Designing a nanobody against a Rhizobium PaaI family thioesterase

How can a binder cover a largely nonpolar patch of prolines, leucines, alanines and threonines while accommodating the positively charged arginines beside it? That is the problem posed by this site on the PaaI family thioesterase from Rhizobium sp. TH135. All structures and binding effects described here are computed, not measured.

Target sequence: MADLLPFELQPPILGQITLTASPTDDFHNLVGTVHGGWIMTMLDTAMALAAQTTLAAGEACMSHETSAKFVKPVRSNAGPVTITGRVISRGRSLITLDGQVQDQNGKLLAHGTSTCVVMAV

Starting nanobody: QVQLVESGGGLVQAGGSLRLSCAASGIVDRISAMGWYRQAPGKERELVAGIFAVVPLTYYADSVKGRFTISRDNAKNTVYLQMNSLKPEDTAVYYCAAERYDDEITTYWGQGTQVTVSS

This is the structural model for those sequences.
């Protein structure tokens, strides 16, 4: 499973996921910065996983809305970034989340929000 | 309103194996995660391994990675910790924990089971 998304999971907390990932040369533009698509994928992954940590057996969730703001360029050779997804509120049928991408010094590179709908399966 | 009963601890020689079990009862269909913590004398309780009810993720502390395996049996509401290649530094009281998230995190603890690894 982790082989399909090249990230390393830090110790999970209920409602919070922290990933460490390094962008590769395959995901940058001509000026050496990482495409927003990679950043969005990492944010969405961290937030979706965080939502899933709050689910009990027989529940699933589907992302309803995901958005991101890009604060600073992410350079493909600058080292690993930390992506955090956090549940803000977990209601019976709706989960709201935020997420952030930080460099290895803790500077904010991007952040986002997501909403997930809980359904029985 | 979740009760946790641990079993499987004991005395074992270094290099040996033990399997801990933790059976959950009560409001078990609300549990989002279960795991094992340990506390050695004079040390703080540390998270050893964790497993979630839905997301297919597991956690292992670096000191046990590759030697310990956490698993669950949803039909029995039971989580297991298979401990292989045991070392004297694994000696501790092992506590089962179960967590749920309903706007707030609630953690339920077992009474603990002693694991002693002799050299």
């Amino acid at each position: 499973m982790a082989d399909l998304l090249p990230f390393e999971l830090q110790p999970p907390i209920l409602g919070q996921i922290t990933l460490t990932a390094s962008p590769t040369d395959d995901f940058h533009n001509l000026v050496g910065t990482v495409h927003g698509g990679w950043i969005m994928t990492m944010l969405d992954t961290a937030m979706a996983l965080a939502a899933q940590t709050t689910l009990a057996a027989g529940e699933a969730c589907m992302s309803h809305e995901t958005s991101a703001k890009f604060v600073k360029p992410v350079r493909s050779n600058a080292g690993p970034v930390t992506i955090t997804g956090r549940v803000i509120s977990r209601g019976r049928s709706l989960i709201t989340l935020d997420g952030q991408v930080q460099d290895q010094n803790g500077k904010l590179l991007a952040h986002g929000t997501s909403t997930c709908v809980v359904m029985a399966v | 309103q979740v009760q946790l009963v641990e079993s499987g601890g004991g005395l074992v020689q270094a290099g040996g194996s033990l399997r801990l079990s933790c059976a959950a009862s009560g409001i078990v269909d609300r549990i989002s995660a279960m795991g094992w913590y340990r506390q050695a004398p004079g040390k703080e309780r540390e998270l050893v391994a964790g497993i979630f009810a839905v997301v297919p993720l597991t956690y292992y502390a670096d000191s046990v990675k590759g030697r310990f395996t956490i698993s669950r049996d949803n039909a029995k509401n039971t989580v297991y910790l298979q401990m292989n290649s045991l070392k004297p530094e694994d000696t501790a009281v092992y506590y089962c924990a179960a967590e749920r998230y309903d706007d707030e995190i609630t953690t339920y603890w077992g009474q603990g089971t002693q694991v002693t690894v002799s050299s």

Residues are numbered sequentially along each chain, not by an antibody scheme. Substitutions are always in the nanobody, whose binding loops are CDR1, CDR2 and CDR3. Each mutant is made from and compared with the incumbent, the best design so far.

1. Q: Ala53 in CDR2 rests on target Ala56, while Asp102 in CDR3 has no steady partner. What comes of threonine in place of Ala53 and tyrosine in place of Asp102? A: The mutant ranks better and becomes the incumbent. The threonine also reaches target Ala57, the tyrosine lies against target Gly91 and Arg92, hydrogen bonding to the latter, and binder Asp103 gains a backbone-to-backbone hydrogen bond with target Arg90. Either substitution could be responsible.

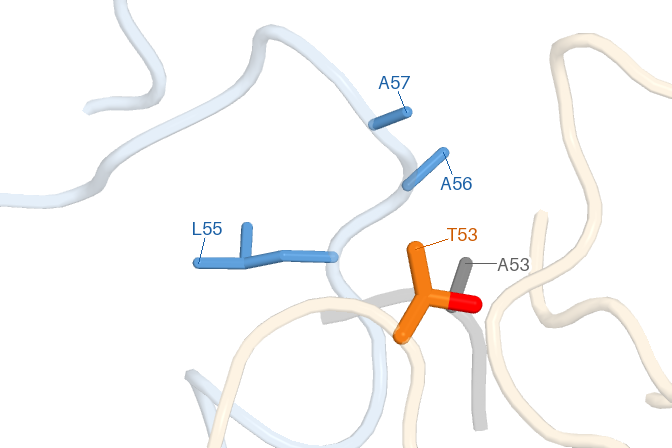
Threonine in place of Ala53 near target Leu55, Ala56 and Ala57, with the old side chain gray, the new one orange and the target's residues blue. Throughout, dashed lines are the polar contacts of just the one model drawn; the text counts only contacts that most of the models share.

2. Q: Asp103 bonds to target Arg90 through its backbone. How does leucine in place of Asp103 fare? A: It scores below the incumbent. The backbone bond survives, which suggests that a greasy side chain is a poor neighbour for the arginine.

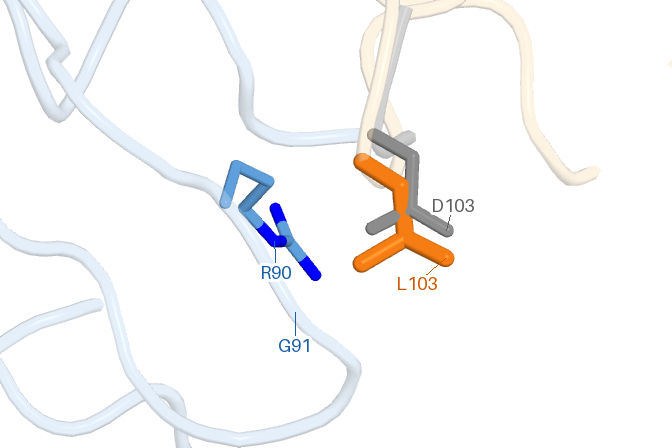
Leucine in place of Asp103, beside target Arg90 and Gly91.

3. Q: Tyr102 contacts target Gly91 and Arg92. What about glycine in place of Tyr102? A: Binding is predicted to be worse. Glycine only grazes target Arg90, and binder Asp103 loses its backbone bond, perhaps because the loop becomes more flexible.

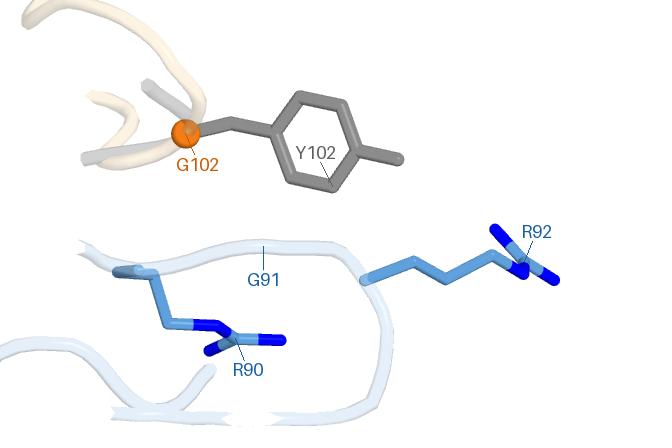
Glycine in place of Tyr102, with target Arg90, Gly91 and Arg92.

4. Q: Asp103 pairs with the backbone of target Arg90, and Ile105 touches target Leu14. What follows from serine in place of Asp103 and methionine in place of Ile105? A: This mutant ranks worse. Both contacts persist, but binder Arg30 now lies near target Arg90. Charge repulsion may contribute, though neither substitution can be singled out.

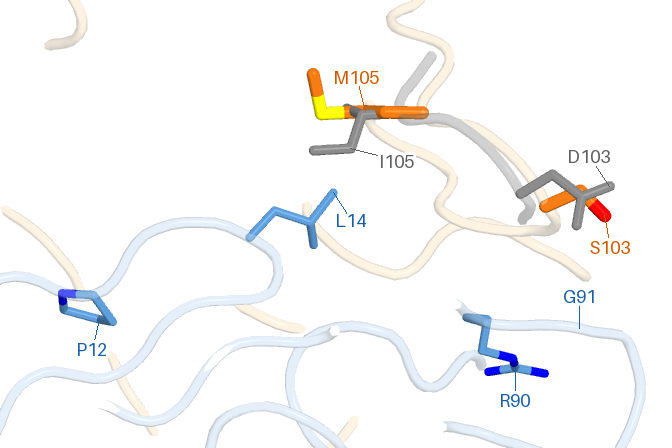
Serine in place of Asp103 and methionine in place of Ile105, near target Leu14 and Arg90.

5. Q: Tyr59 currently lacks a steady contact, while Tyr101 nestles among target Leu14, Gly15, Thr54, Val87 and Arg90. What happens with aspartate in place of Tyr59 and phenylalanine in place of Tyr101? A: The pair scores far below the incumbent. The mutant cannot be placed reliably on the target, so contacts offer no explanation.

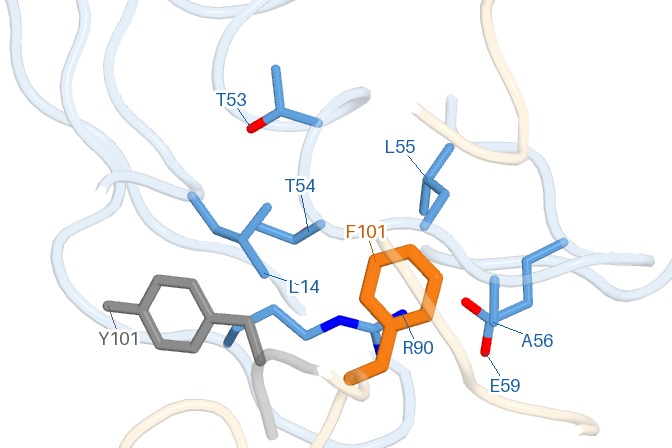
Phenylalanine in place of Tyr101, overlaid on the earlier design's pose near target Leu14, Thr54 and Arg90.

6. Q: Tyr101 spans from target Leu14 to Arg90, and Tyr102 bonds to target Arg92. How do methionine in place of Tyr101 and aspartate in place of Tyr102 compare? A: They are predicted to destabilize the complex. Aspartate forms a salt bridge with target Arg92, but methionine retains only target Arg90, and binder Asp103 loses its backbone bond. The charge pair apparently cannot repay those losses.

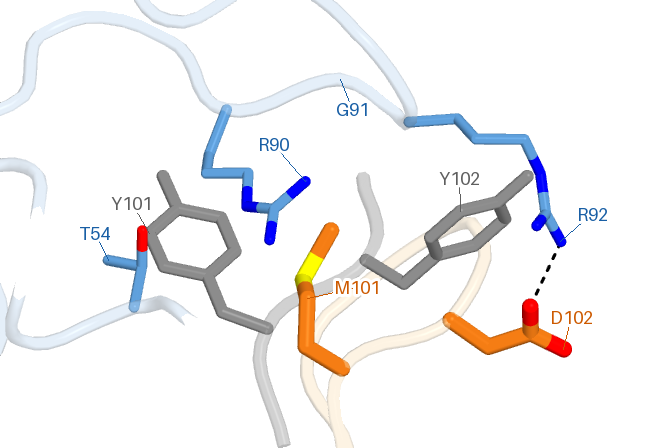
Methionine in place of Tyr101 and aspartate in place of Tyr102 near target Thr54, Arg90 and Arg92, with the old binder overlaid on the new pose.

7. Q: Ser32 in CDR1 sits against target Thr54. What does glutamate in place of Ser32 do? A: It ranks far worse. No dependable bound arrangement emerges; plausibly a long, charged side chain does not fit this spot.

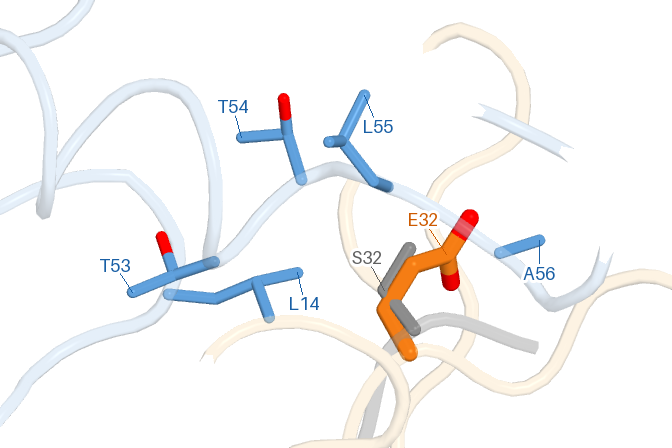
Glutamate in place of Ser32, near target Leu14, Thr53 and Thr54.

8. Q: Ser32 and Tyr101 both touch target Thr54, the tyrosine as part of a wider patch. What about alanine in place of Ser32 with glutamate in place of Tyr101? A: The mutant is predicted to bind worse. Alanine keeps its contact, while glutamate holds target Leu14, Thr54 and Arg90 but loses Gly15 and Val87. A carboxylate probably suits this partly nonpolar surface poorly.

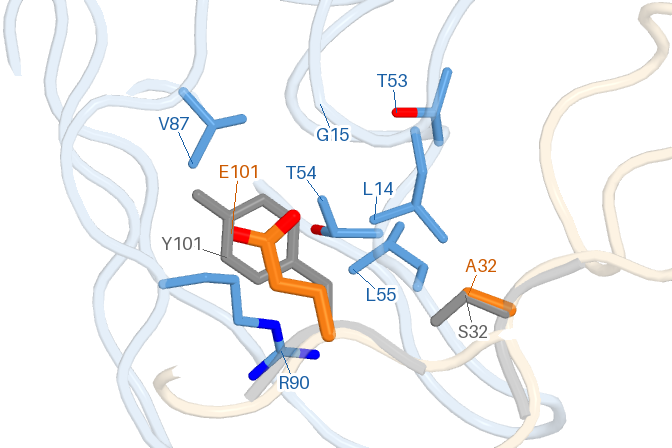
Glutamate in place of Tyr101 and alanine in place of Ser32, with target Leu14, Thr54, Val87 and Arg90.

9. Q: And alanine in place of Ser32 alone, against target Thr54? A: This scores above the incumbent and replaces it. The contact remains, and binder Tyr101 gains a backbone hydrogen bond to target Arg90. A methyl group may be easier to bury here than a hydroxyl. The result also points to glutamate as the previous mutant's liability.

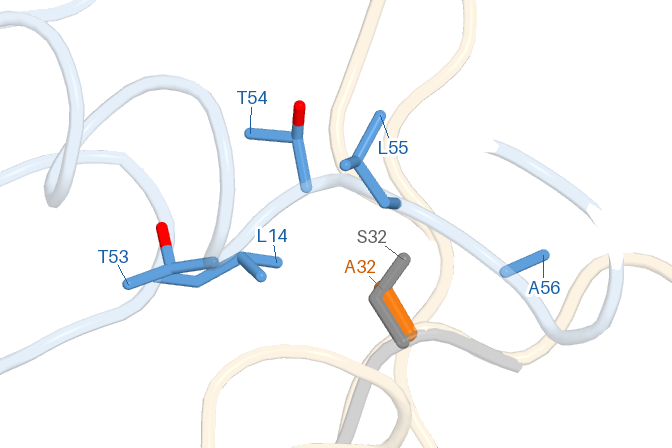
Alanine in place of Ser32, near target Thr53, Thr54 and Leu55.

10. Q: Tyr101 and Ile105 share target Leu14 as a partner. What results from histidine in place of Tyr101 and valine in place of Ile105? A: The combination ranks worse. Histidine reaches only target Leu14 and Thr54, and valine has no lasting contact. The smaller side chains seem to leave too much surface uncovered.

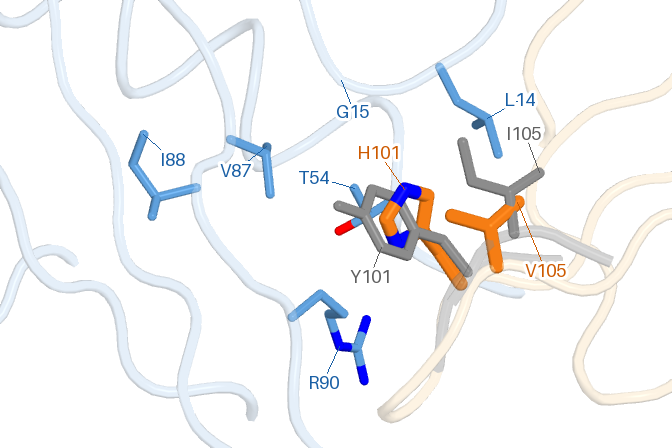
Histidine in place of Tyr101 and valine in place of Ile105, with target Leu14, Thr54, Val87 and Arg90.

11. Q: Ala33 in CDR1 brushes target Leu14, and Tyr59 in CDR2 now lies on target Pro11 and Pro12. How do arginine in place of Ala33 and valine in place of Tyr59 fare? A: They are predicted to stabilize the complex, and both are carried forward. Arginine skims target Pro12, Ile13 and Leu14, while valine keeps the proline contacts. A compact nonpolar group appears sufficient there, but the contacts do not reveal which substitution helps.

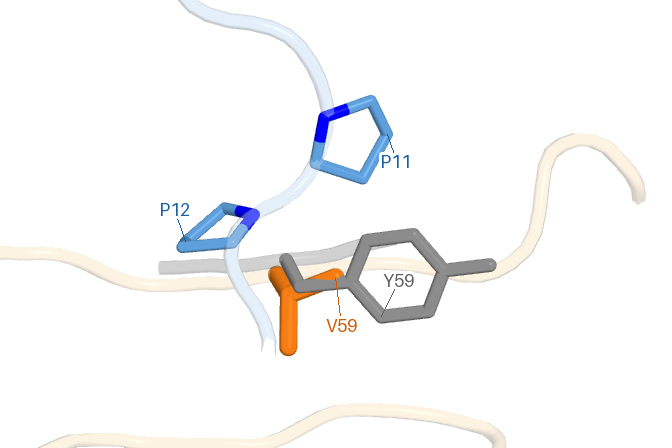
Valine in place of Tyr59, beside target Pro11 and Pro12.

12. Q: Val54 meets target Leu55 and Ala56, and Asp103 bonds to target Arg90. What of histidine in place of Val54 with leucine in place of Asp103? A: The mutant scores below the incumbent. Histidine hydrogen bonds to the backbone of target Glu59 but gives up Ala56, and binder Val59 leaves target Pro12. Leucine was already unfavorable alone, so histidine's effect is uncertain.

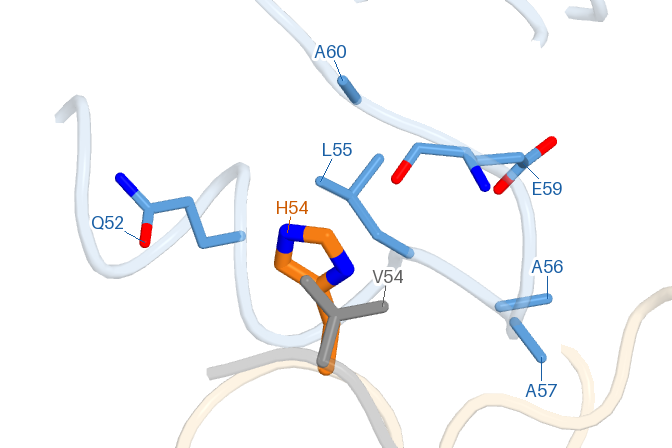
Histidine in place of Val54, near target Leu55, Ala56 and Glu59.

13. Q: At that same backbone link to target Arg90, what does threonine in place of Asp103 do? A: It ranks about level, and the incumbent stays. The bond persists, suggesting that a small polar residue can serve without a negative charge.

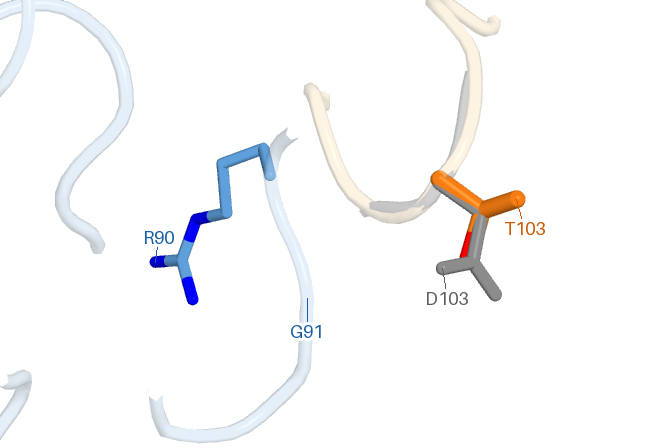
Threonine in place of Asp103, beside target Arg90 and Gly91.

14. Q: Tyr101 still covers target Leu14, Gly15, Thr54, Val87 and Arg90. What about phenylalanine in place of Tyr101 alone? A: Predicted binding is essentially unchanged, and tyrosine is kept. The ring makes the same contacts, so the hydroxyl looks dispensable. This casts suspicion on binder Asp59 in mutant 5, although the background differed.

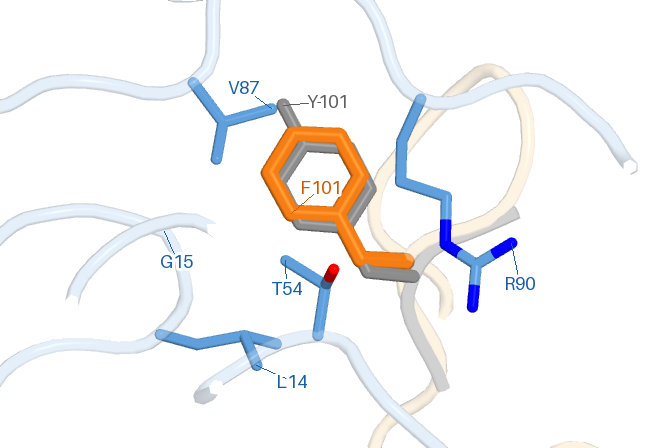
Phenylalanine in place of Tyr101, among target Leu14, Gly15, Thr54, Val87 and Arg90.

15. Q: On the same patch, how does lysine in place of Tyr101 compare? A: It scores about even and is not adopted. Lysine loses target Arg90 but keeps the other contacts, probably through its long hydrocarbon stem. Binder Asp103 trades its backbone pairing for hydrogen bonds to target Ser89 and the Arg90 backbone, which may compensate.

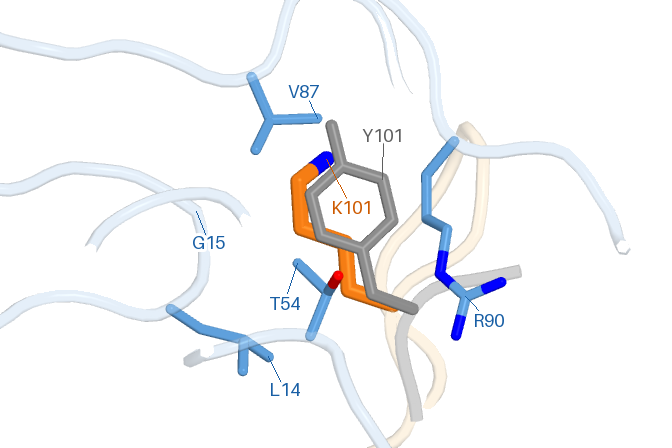
Lysine in place of Tyr101, among target Leu14, Gly15, Thr54, Val87 and Arg90.

16. Q: Phe52 in CDR2 presses on target Pro12, Ile13, Leu14 and Thr53, while Tyr102 holds target Arg92. What comes of asparagine in place of Phe52 and glutamine in place of Tyr102? A: Worse binding is predicted. Asparagine keeps only target Thr53, bonding to its backbone, and glutamine makes just glancing contact. Binder Arg33 also bonds to the backbone of target Pro12, but these polar gains apparently cannot replace the lost packing.

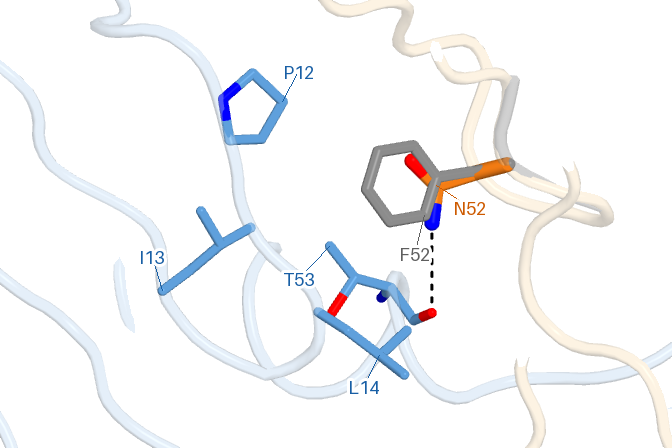
Asparagine in place of Phe52, with target Pro12, Ile13, Leu14 and Thr53.

17. Q: Binder Thr53 lies on target Ala56 and Ala57, and Tyr102 on target Arg92. What happens with arginine in place of Thr53 and glycine in place of Tyr102? A: The mutant ranks worse. Both new residues hardly engage the target, and the losses elsewhere include the backbone bond of binder Asp103. Glycine could account for this, as in mutant 3.

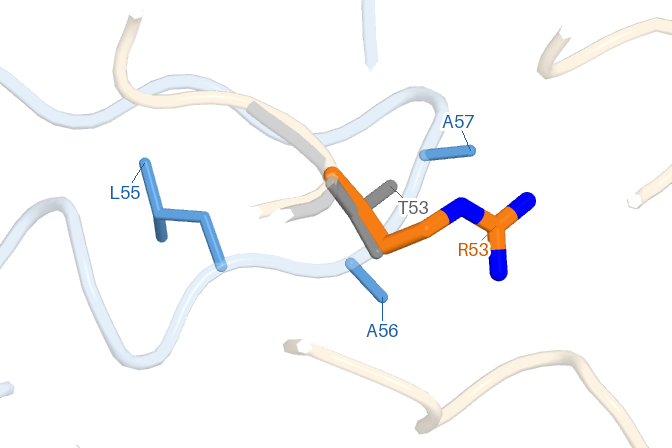
Arginine in place of Thr53, near target Leu55, Ala56 and Ala57.

18. Q: Glu99 in CDR3 grazes target Leu14, and Tyr102 bonds to target Arg92. What about serine in place of Glu99 and valine in place of Tyr102? A: The ranking hardly moves, so the incumbent stands. Serine remains peripheral, and valine only brushes target Arg90, Gly91 and Arg92. Unlike glycine, valine preserves the neighbouring backbone bond, which may matter more than the tyrosine's own contacts.

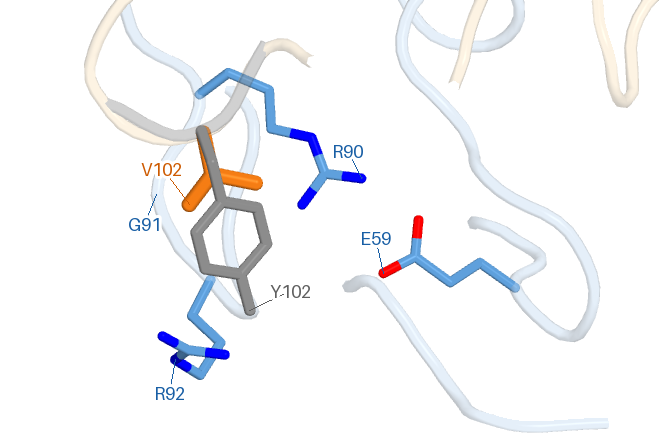
Valine in place of Tyr102, with target Glu59, Arg90, Gly91 and Arg92.

19. Q: Binder Thr53 touches target Ala56 and Ala57, and Tyr102 touches target Arg92. How do serine in place of Thr53 and valine in place of Tyr102 fare? A: They score on a par with the incumbent, which is retained. Serine keeps only target Ala56, and valine again makes light contact. Neither the threonine's methyl nor the tyrosine's ring seems essential.

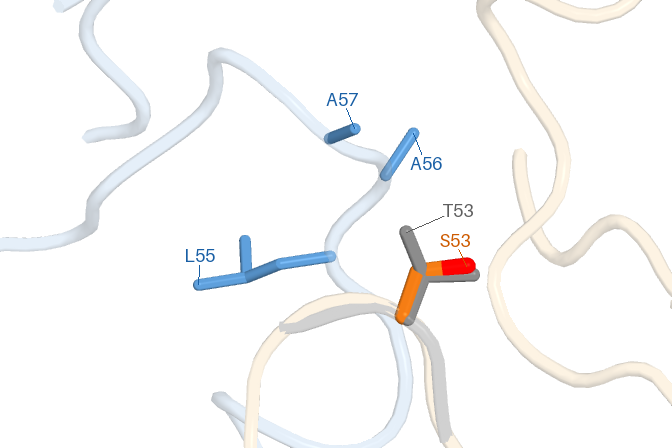
Serine in place of Thr53, near target Leu55, Ala56 and Ala57.

The best design overall is mutant 11, which carries Ala32, Arg33, Thr53, Val59 and Tyr102. It ranks far better than the starting nanobody, and its interface is predicted with confidence.

Final sequence: QVQLVESGGGLVQAGGSLRLSCAASGIVDRIARMGWYRQAPGKERELVAGIFTVVPLTVYADSVKGRFTISRDNAKNTVYLQMNSLKPEDTAVYYCAAERYYDEITTYWGQGTQVTVSS

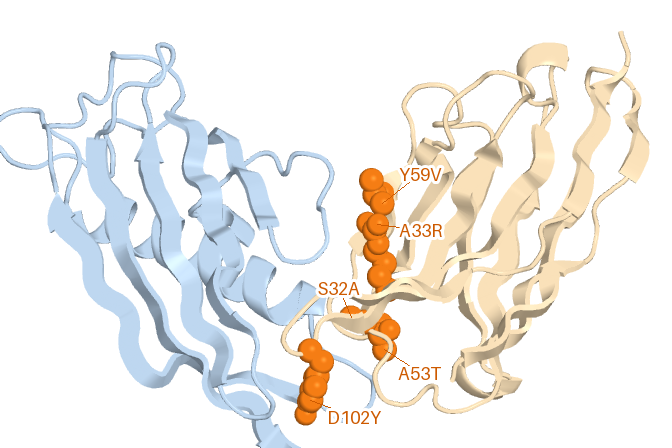
The final complex, with the target pale blue, the binder pale orange and the side chains that differ from the start as orange spheres.

The predictions favor a binder that covers the nonpolar surface closely. Binder Phe52, Leu57, Val59 and Ile105 lie along the target loop from Leu9 to Leu14, while binder Thr53, Val54 and Val55 cover the target stretch from Gln52 to Ala57. Binder position 32 does best with a small nonpolar side chain. Position 101 appears to need reach across target Leu14, Gly15, Thr54 and Val87, which tyrosine, phenylalanine and lysine all provide.

Beside the arginines, the predictions favor a CDR3 that hydrogen bonds to the backbone of target Arg90, with tyrosine or, in the pairings tried, valine at binder position 102 and aspartate or threonine at 103. They argue against glutamate at 32, glycine at 102 and leucine at 103. Less certainly, since these came with other substitutions, they also disfavor acidic residues at 59 or 101 and the loss of the ring at 52. A new salt bridge or hydrogen bond should not be expected to make up for lost packing.